Target, a bacterial nucleotidyltransferase domain-containing protein: MIDLDEKHFEQIRSILEAIVPGARVLAFGSRVSGKAGKYSDLDLAVDAGRKLSLSELGRLKEAFSESDLPFLVDVIDWNDTEDYFRRIIAAKAVEIRSPTGLKHVSSSG

Starting binder, a nanobody (VHH): QVQLQESGGGLVQAGGSLRLSCAASGTLENVLFMGWYRQAPGKEREFVAAIFFDGGTNYADSVKGRFTISRDNAKNTVYLQMNSLKPEDTAVYYCAVLLVDEETGRLVFYWGQGTQVTVSS

Predicted structure:
Amino acid sequence: MIDLDEKHFEQIRSILEAIVPGARVLAFGSRVSGKAGKYSDLDLAVDAGRKLSLSELGRLKEAFSESDLPFLVDVIDWNDTEDYFRRIIAAKAVEIRSPTGLKHVSSSG
Amino acid sequence: QVQLQESGGGLVQAGGSLRLSCAASGTLENVLFMGWYRQAPGKEREFVAAIFFDGGTNYADSVKGRFTISRDNAKNTVYLQMNSLKPEDTAVYYCAVLLVDEETGRLVFYWGQGTQVTVSS
């Protein structure tokens, strides 16, 4: 899966859910390839099914650039990324998502 | 330091309404957003709604059109109006604030203790 402490994962997930609810989030890079150290960056691609607004992207970058996590979280917009790079990401990416939460709850709303 | 106190939970019939309040005290500067999360027994905590410092709002798909988040800046209070309640809305509702601590420059989540909402069929 992803090489990430549970408490850090919960904080990241809570932030992502507030800023980009319902978006697919993919982790890639060293933390999914098995090459991560304790301080390795966490690379995330956010897929909202559309390009992120400047406000959404700004909120994400602000939240993660000032976090108290022991590593940097680098966020890119999946739908504002070249097809070539998306294929590289998709080859080894791990999807970060709420377990059962948002999709199951939204189907009943 | 920020302290959050939720109120307004209770028991309600399906189709009914409740209004939750979250009063914030302490140093409330550099707030990115205030919001509500909920946790049902045996499930992970999930996002419900957020209101950002610029007044923008976001909602989980499951509550869109039924829940409304609002803020009274003069009272440092956030509200969640919950209409058309369903049994699956049953959970403990937590108020949360994400802000940058002015002393350390670090991003901090503050959480309330939670208020129970029970929707009977």
């Amino acid at each position: 899966m992803i090489d990430l402490d549970e408490k850090h994962f919960e904080q990241i997930r809570s932030i992502l859910e507030a800023i980009v609810p319902g978006a697919r989030v993919l982790a890639f890079g060293s933390r999914v390839s098995g090459k991560a150290g304790k301080y390795s960056d966490l690379d995330l691609a956010v897929d909202a099914g559309r390009k992120l607004s400047l406000s959404e992207l700004g909120r994400l970058k602000e939240a993660f650039s000032e976090s108290d996590l022991p590593f940097l979280v680098d966020v890119i917009d999946w739908n504002d990324t070249e097809d070539y790079f998306r294929r590289i990401i998709a080859a080894k990416a791990v999807e970060i998502r709420s377990p059962t939460g948002l999709k199951h709850v939204s189907s009943s709303g | 330091q920020v302290q959050l106190q939720e109120s307004g939970g209770g028991l309600v019939q399906a189709g009914g309404s409740l209004r939750l309040s979250c009063a914030a005290s302490g140093t409330l500067e550099n707030v990115l957003f205030m919001g509500w999360y909920r946790q049902a027994p045996g499930k992970e905590r999930e996002f419900v709604a957020a209101i950002f410092f610029d007044g923008g709002t976001n909602y989980a798909d499951s509550v869109k059109g039924r829940f409304t988040i609002s803020r009274d800046n003069a009272k440092n209070t956030v509200y969640l109006q919950m209409n058309s309640l369903k049994p699956e809305d049953t959970a403990v509702y937590y108020c949360a604030v994400l802000l940058v601590d002015e002393e350390t420059g670090r991003l901090v989540f503050y959480w309330g203790q939670g208020t129970q909402v029970t929707v009977s069929s």

The site spans a helical stretch of the target from Glu10 to Ile19, another from Arg59 to Glu66, and nearby loop residues including Pro21, Ser67 and Asp68. Numbering is sequential along each chain and follows no antibody scheme. All structures and binding outcomes here are computed estimates, and none has been measured. Each mutant is made from, and compared with, the best design so far, called the parent.

Q: The binder's Phe109, in CDR3, rests against the target's Gln11, Ser14 and Ile15. What is the expected binding outcome of Phe109 to Asn?

A: Probably much diminished binding, so the parent stays. The mutant has no reliable modelled position on the target. A small polar amide presumably cannot replace a ring lying across the helix.

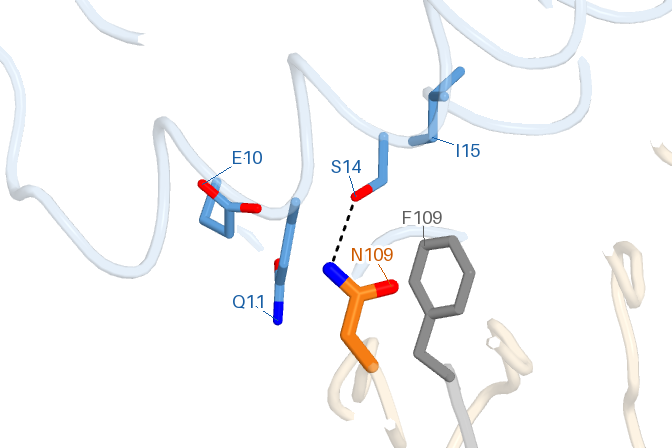
Phe109 to Asn near the target's Gln11, Ser14 and Ile15, with the old side chain gray, the new one orange and target residues blue. Only one of the repeated predictions is pictured each time, with dashes for its possible hydrogen bonds; only those that persist from model to model count as bonds in the text.

Q: In CDR3, Leu98 grazes the target's Ile15, while Leu107 packs against its Ala63 and Ser67 and pairs backbones with its Glu66. Would a mutant with Leu98 to Pro and Leu107 to Phe bind less well than the parent?

A: Yes, it is predicted to bind less well and is dropped. Its placement is uncertain. Proline lacks a backbone NH and may distort the base of CDR3, but the effects of the two substitutions cannot be separated.

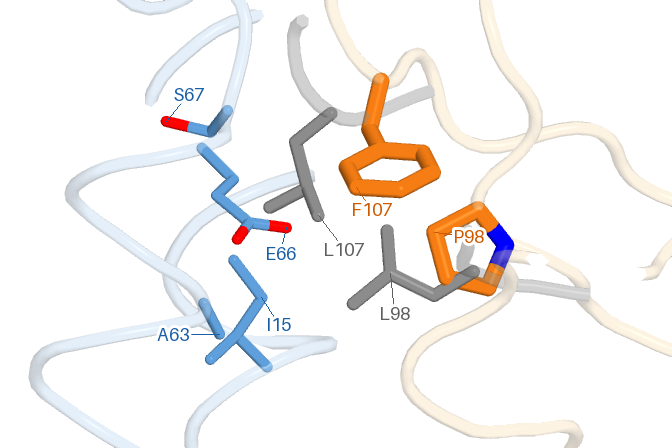
Leu98 to Pro and Leu107 to Phe, with the target's Ile15, Ala63, Glu66 and Ser67.

Q: Ala50, in CDR2, only brushes the target's Ala18. Is Ala50 to Thr expected to improve, impair or maintain binding?

A: It likely impairs binding, and Ala50 stays. Threonine packs more fully against Ala18, so the contacts do not explain the loss. Its branched, polar side chain may fit poorly in a tight space.

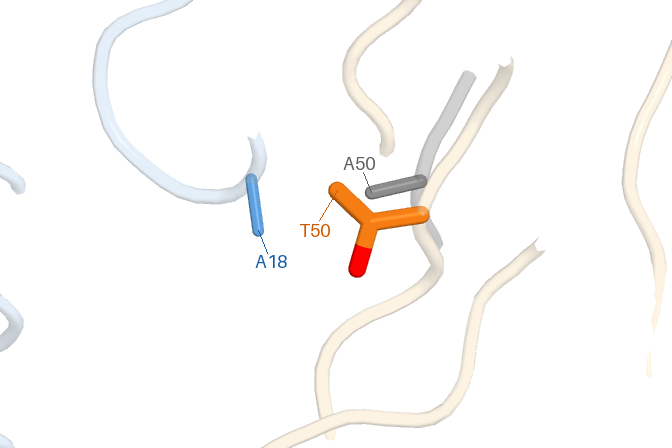
Ala50 to Thr beside the target's Ala18.

Q: Phe52, in CDR2, lies against the target's Ile19 and Arg59. What is the predicted effect of Phe52 to Lys?

A: Probably far weaker binding, so the parent is kept. No dependable complex emerges. Lysine removes the ring and would bring a positive charge near Arg59, and either could be costly.

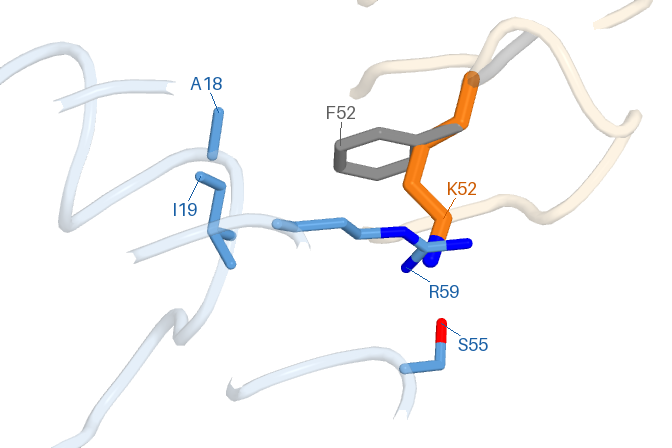
Phe52 to Lys, overlaid on the parent's pose, with the target's Ala18, Ile19, Ser55 and Arg59.

Q: At the same contact with the target's Ile19 and Arg59, would Phe52 to Leu bind less well than the parent?

A: Yes, far less well by prediction, and it is set aside. Its docking is also unresolved. Leucine is uncharged and hydrophobic, which suggests that the flat ring itself matters, perhaps as a surface for the arginine to lie on.

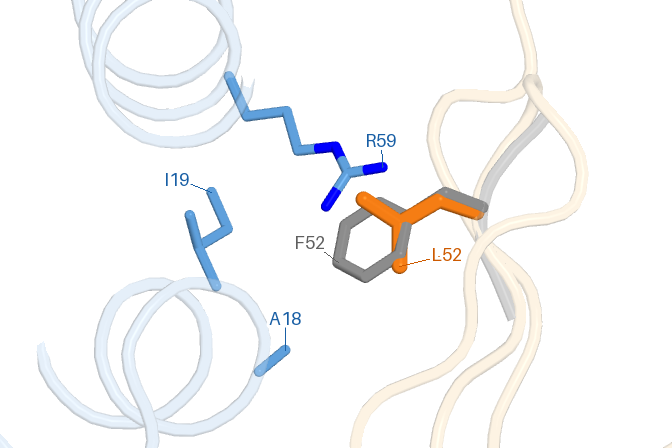
Phe52 to Leu, overlaid on the parent's pose, with the target's Ala18, Ile19 and Arg59.

Q: Phe52 to Tyr adds a hydroxyl to that ring beside the target's Ile19 and Arg59. Should this improve, impair or maintain predicted binding?

A: It likely impairs binding severely, and Phe52 remains. Again the model finds no convincing arrangement. A ring alone is apparently not enough, and there may be no room or partner for a hydroxyl at its tip.

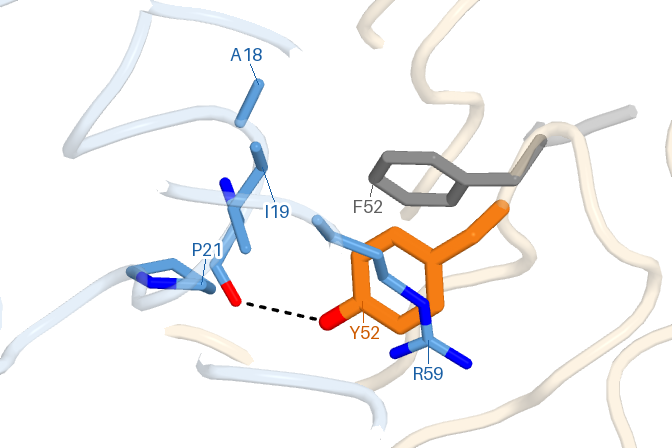
Phe52 to Tyr among the target's Ala18, Ile19, Pro21 and Arg59.

Q: Leu107 touches the target's Ala63 and Ser67 and hydrogen bonds to Glu66 through the backbone. What outcome is expected from Leu107 to Tyr?

A: Probably improved binding, and this mutant becomes the parent. Tyr107 packs against the target's Glu62 and Glu66, hydrogen bonds to Glu62, and extends the backbone pairing to Asp68. The binder's Arg106 and Val108 gain contact with Ser67 and Asp68 respectively, while its Leu32 loses contact with Glu62. Tyrosine plausibly suits this acidic patch because its ring covers the glutamates' carbon chains while its hydroxyl can reach a carboxylate.

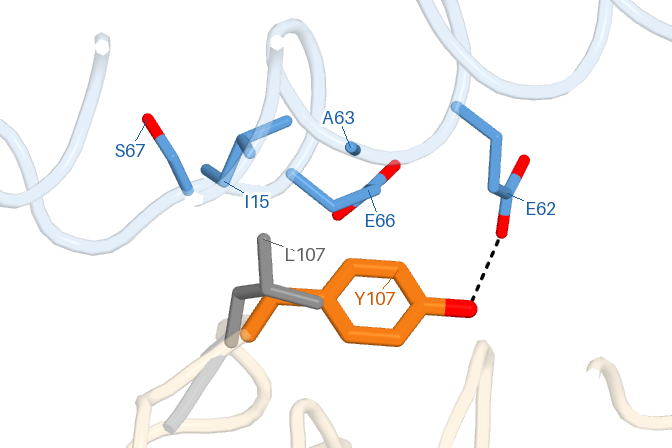
Leu107 to Tyr, with the target's Ile15, Glu62, Ala63, Glu66 and Ser67.

Q: With Tyr107 in place, Phe52 still meets the target's Ile19 and Arg59. Would Phe52 to Leu now bind less well than the parent?

A: Yes, predicted binding is far weaker, and the parent stands. The mutant cannot be placed with confidence, so the gain in CDR3 does not seem to cover the loss of this ring.

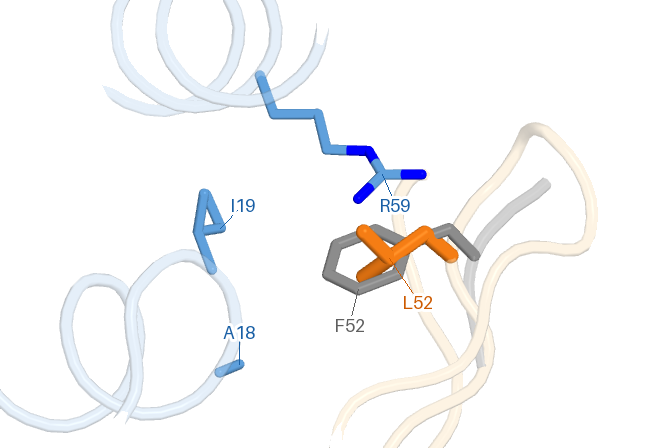
Phe52 to Leu, overlaid on the Tyr107 parent's pose, with the target's Ala18, Ile19 and Arg59.

Q: Leu32, in CDR1, now packs only against the target's Ala63. Is Leu32 to Phe predicted to improve, impair or maintain binding?

A: It likely improves binding and is carried forward. Phe32 reaches the target's Arg59 and Glu62 as well as Ala63. Elsewhere, the binder's Arg106 hydrogen bonds to the backbone of Ser65, Tyr107 meets Ala63, and Trp111 meets Ser14. The larger ring probably fills space over the small alanine and helps settle the neighboring contacts.

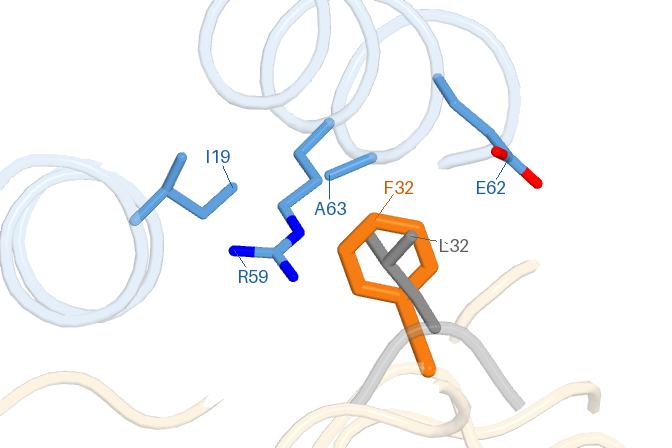
Leu32 to Phe, with the target's Ile19, Arg59, Glu62 and Ala63.

Q: Glu102, in CDR3, has no lasting contact with the target. What is the expected binding outcome of Glu102 to Ser?

A: Probably unchanged binding, so the parent keeps Glu102. Serine makes no steady contact either, which fits a position outside the interface.

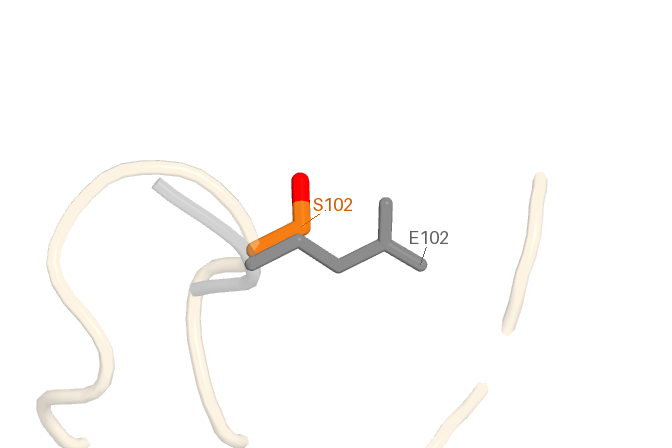
Glu102 to Ser, with no target residue near enough to draw.

Q: Asn58, in CDR2, hydrogen bonds to the backbone of the target's Ala18 and Ile19 and touches Pro21. Would Asn58 to Leu bind less well than the parent?

A: Yes, it is expected to bind much less well and is discarded. No trustworthy complex is modelled. Leucine is similar in size but cannot donate hydrogen bonds, so it probably leaves the carbonyls at the end of this helix unsatisfied.

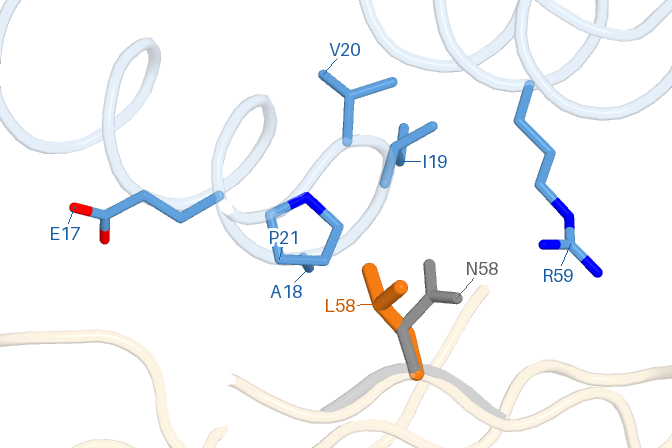
Asn58 to Leu, overlaid on the parent's pose, with the target's Glu17 through Pro21 and Arg59.

Q: Val108 rests on the target's Asp68, and Phe109 on its Gln11, Ser14 and Ile15. Are Val108 to Ile and Phe109 to Tyr together expected to improve, impair or maintain binding?

A: They likely impair it, and neither is kept. Ile108 only skims Asp68, and Tyr109 gains a hydrogen bond to Ser14 but leaves Ile15. New contacts appear elsewhere, including a salt bridge from the binder's Arg45 to Glu10, while its Arg106 loses a salt bridge to Glu66 and its Trp111 leaves Ser14. Poorer CDR3 packing may outweigh the gains, though neither substitution can be singled out.

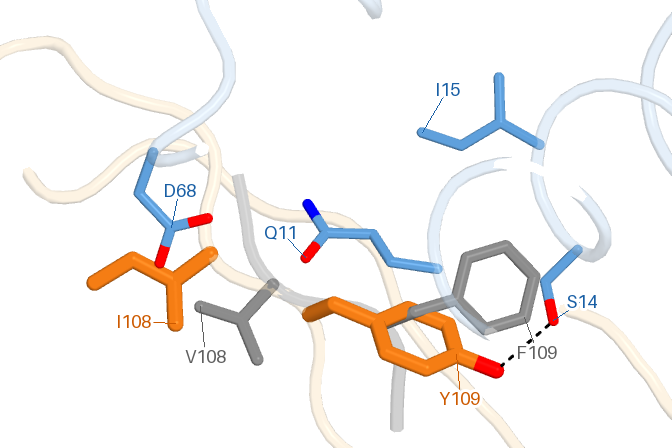
Val108 to Ile and Phe109 to Tyr, with the target's Gln11, Ser14, Ile15 and Asp68.

Q: What is the predicted outcome of Asn58 to Phe, which replaces the amide that bonds to the target's Ala18 and Ile19 backbone beside Pro21?

A: Probably greatly diminished binding, so Asn58 stays. The binding mode is again uncertain. A ring could in principle stack on proline, but this result and the leucine one both suggest that the hydrogen bonds matter more.

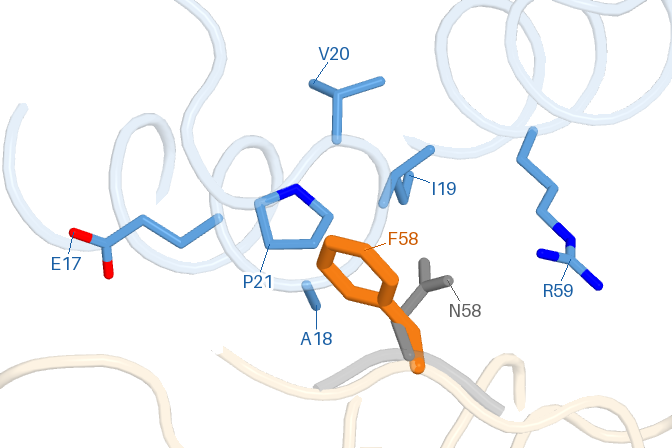
Asn58 to Phe, overlaid on the parent's pose, with the target's Glu17 through Pro21 and Arg59.

Q: Phe33, in CDR1, packs against the target's Ala18, and Leu98 against its Ile15. Would a mutant with Phe33 to Tyr and Leu98 to Thr bind less well than the parent?

A: Yes, far less well in the prediction, and both are dropped. The model settles on no clear complex. Each substitution brings a hydroxyl to a nonpolar contact, and threonine also shortens the reach, so either or both could be responsible.

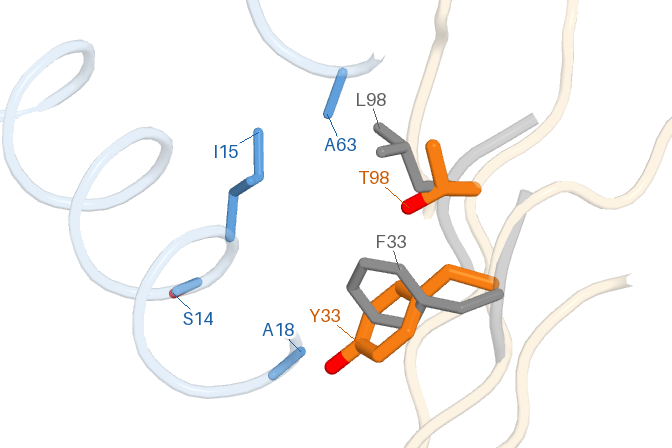
Phe33 to Tyr and Leu98 to Thr, overlaid on the parent's pose, with the target's Ser14, Ile15, Ala18 and Ala63.

Q: Arg106, in CDR3, forms a salt bridge with the target's Glu66, hydrogen bonds to the Ser65 backbone, and touches Ser67 and Asp68. Should Arg106 to Lys improve, impair or maintain predicted binding?

A: It likely maintains binding, and the parent is retained. Lysine keeps the packing but loses both polar links. These may be worth little at an edge where water competes for them.

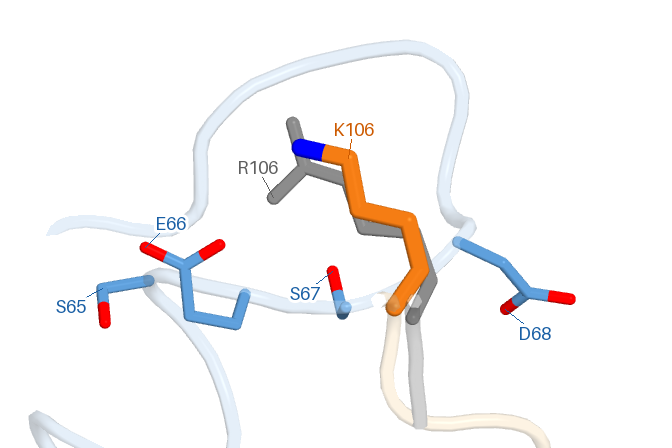
Arg106 to Lys, with the target's Ser65, Glu66, Ser67 and Asp68.

Q: The binder's Tyr59, in CDR2, grazes the target's Pro21. Its Tyr107 hydrogen bonds to Glu62, packs on Glu62, Ala63 and Glu66, and pairs backbones with Glu66 and Asp68. What is expected from Tyr59 to Phe with Tyr107 to Phe?

A: Probably diminished binding, so both tyrosines stay. Phe59 still grazes Pro21. Phe107 keeps the packing and backbone pairing but loses the bond to Glu62, and the binder's Arg106 loses its salt bridge. The missing hydroxyl at 107 is a plausible cause, though it is not tested alone.

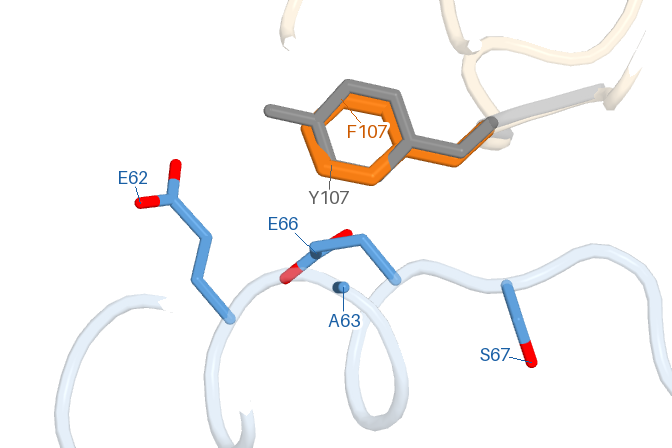
Tyr107 to Phe, with the target's Glu62, Ala63, Glu66 and Ser67.

Q: Asp54, in CDR2, forms a salt bridge with the target's Arg59. Would Asp54 to Ile bind less well than the parent?

A: No, about as well by prediction, and the parent is unchanged. Isoleucine makes no steady contact, but the backbone of the binder's Gly55 now hydrogen bonds to Arg59. Either the salt bridge adds little or the new bond compensates.

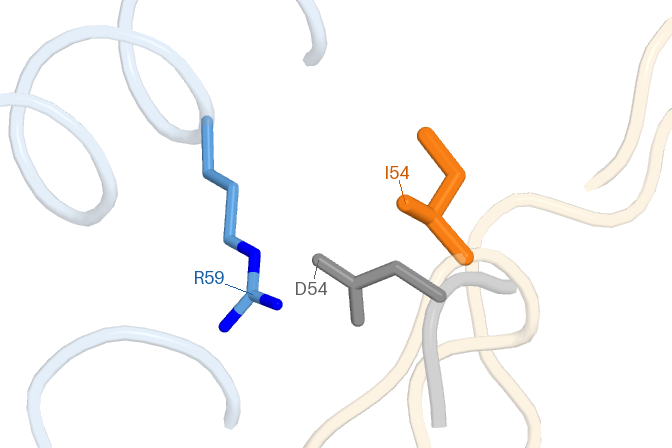
Asp54 to Ile near the target's Arg59.

Q: In CDR3, Leu98 packs against the target's Ile15, and Asp101 has no steady contact. Are Leu98 to Tyr and Asp101 to Asn together expected to improve, impair or maintain binding?

A: They likely improve it, and both are kept. Tyr98 retains Ile15 while reaching the target's Ala63 and hydrogen bonding to its backbone, thereby linking the two helices. Asn101 stays clear of the target. The contacts point to the tyrosine, but removing a negative charge near an acidic surface could also help, and neither is tested alone.

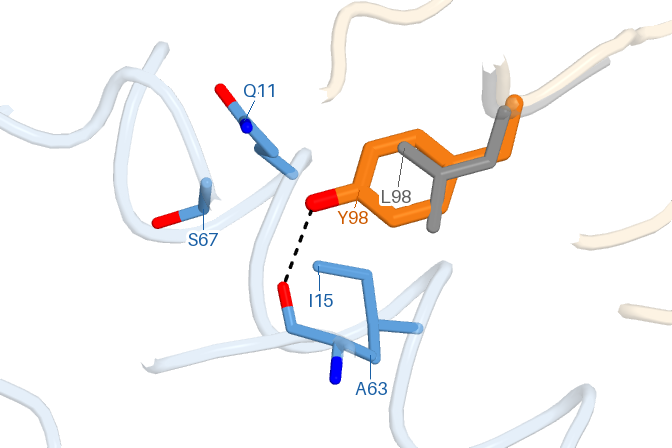
Leu98 to Tyr, with the target's Gln11, Ile15, Ala63 and Ser67.

This last mutant is the best design overall, carrying Leu32 to Phe, Leu98 to Tyr, Asp101 to Asn and Leu107 to Tyr. It is predicted to bind far better than the start, with a confidently modelled interface.

Final binder: QVQLQESGGGLVQAGGSLRLSCAASGTLENVFFMGWYRQAPGKEREFVAAIFFDGGTNYADSVKGRFTISRDNAKNTVYLQMNSLKPEDTAVYYCAVYLVNEETGRYVFYWGQGTQVTVSS

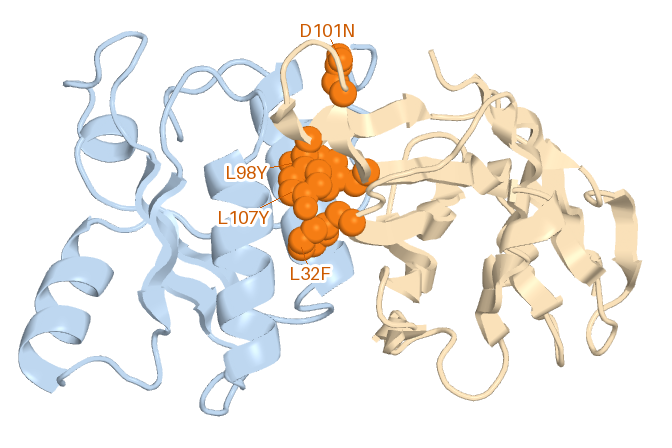
The whole final complex, with the target pale blue, the binder pale orange and side chains that differ from the start as orange spheres.

Q: What does this target want from a binder?

A: The predictions favor aromatic rings across both helices, with hydroxyls where they find a suitable partner. That means Phe52 against the target's Ile19 and Arg59, Phe32 over Ala63, and Phe109 on Gln11, Ser14 and Ile15. Tyr107 is favored beside Glu62, with its backbone paired to Glu66 and Asp68. Tyr98 between Ile15 and Ala63 and Phe33 on Ala18 also look suitable, though their evidence comes only from double mutants. Asn58 supplies hydrogen bonds to the backbone at the end of the target's helix. The binder's framework residues Tyr37, Arg45 and Phe47 also meet that helix but are untested.

The predictions argue against Lys, Leu or Tyr at binder position 52, hydrophobic replacements for Asn58, Asn at 109 and Thr at 50. Pro or Thr at 98 and Tyr at 33 or 109 are suspect from double mutants. The charged residues Asp54, Glu102 and Arg106 each tolerate the substitution tried, so close packing and well-placed hydrogen bonds appear to count for more than the salt bridges tested.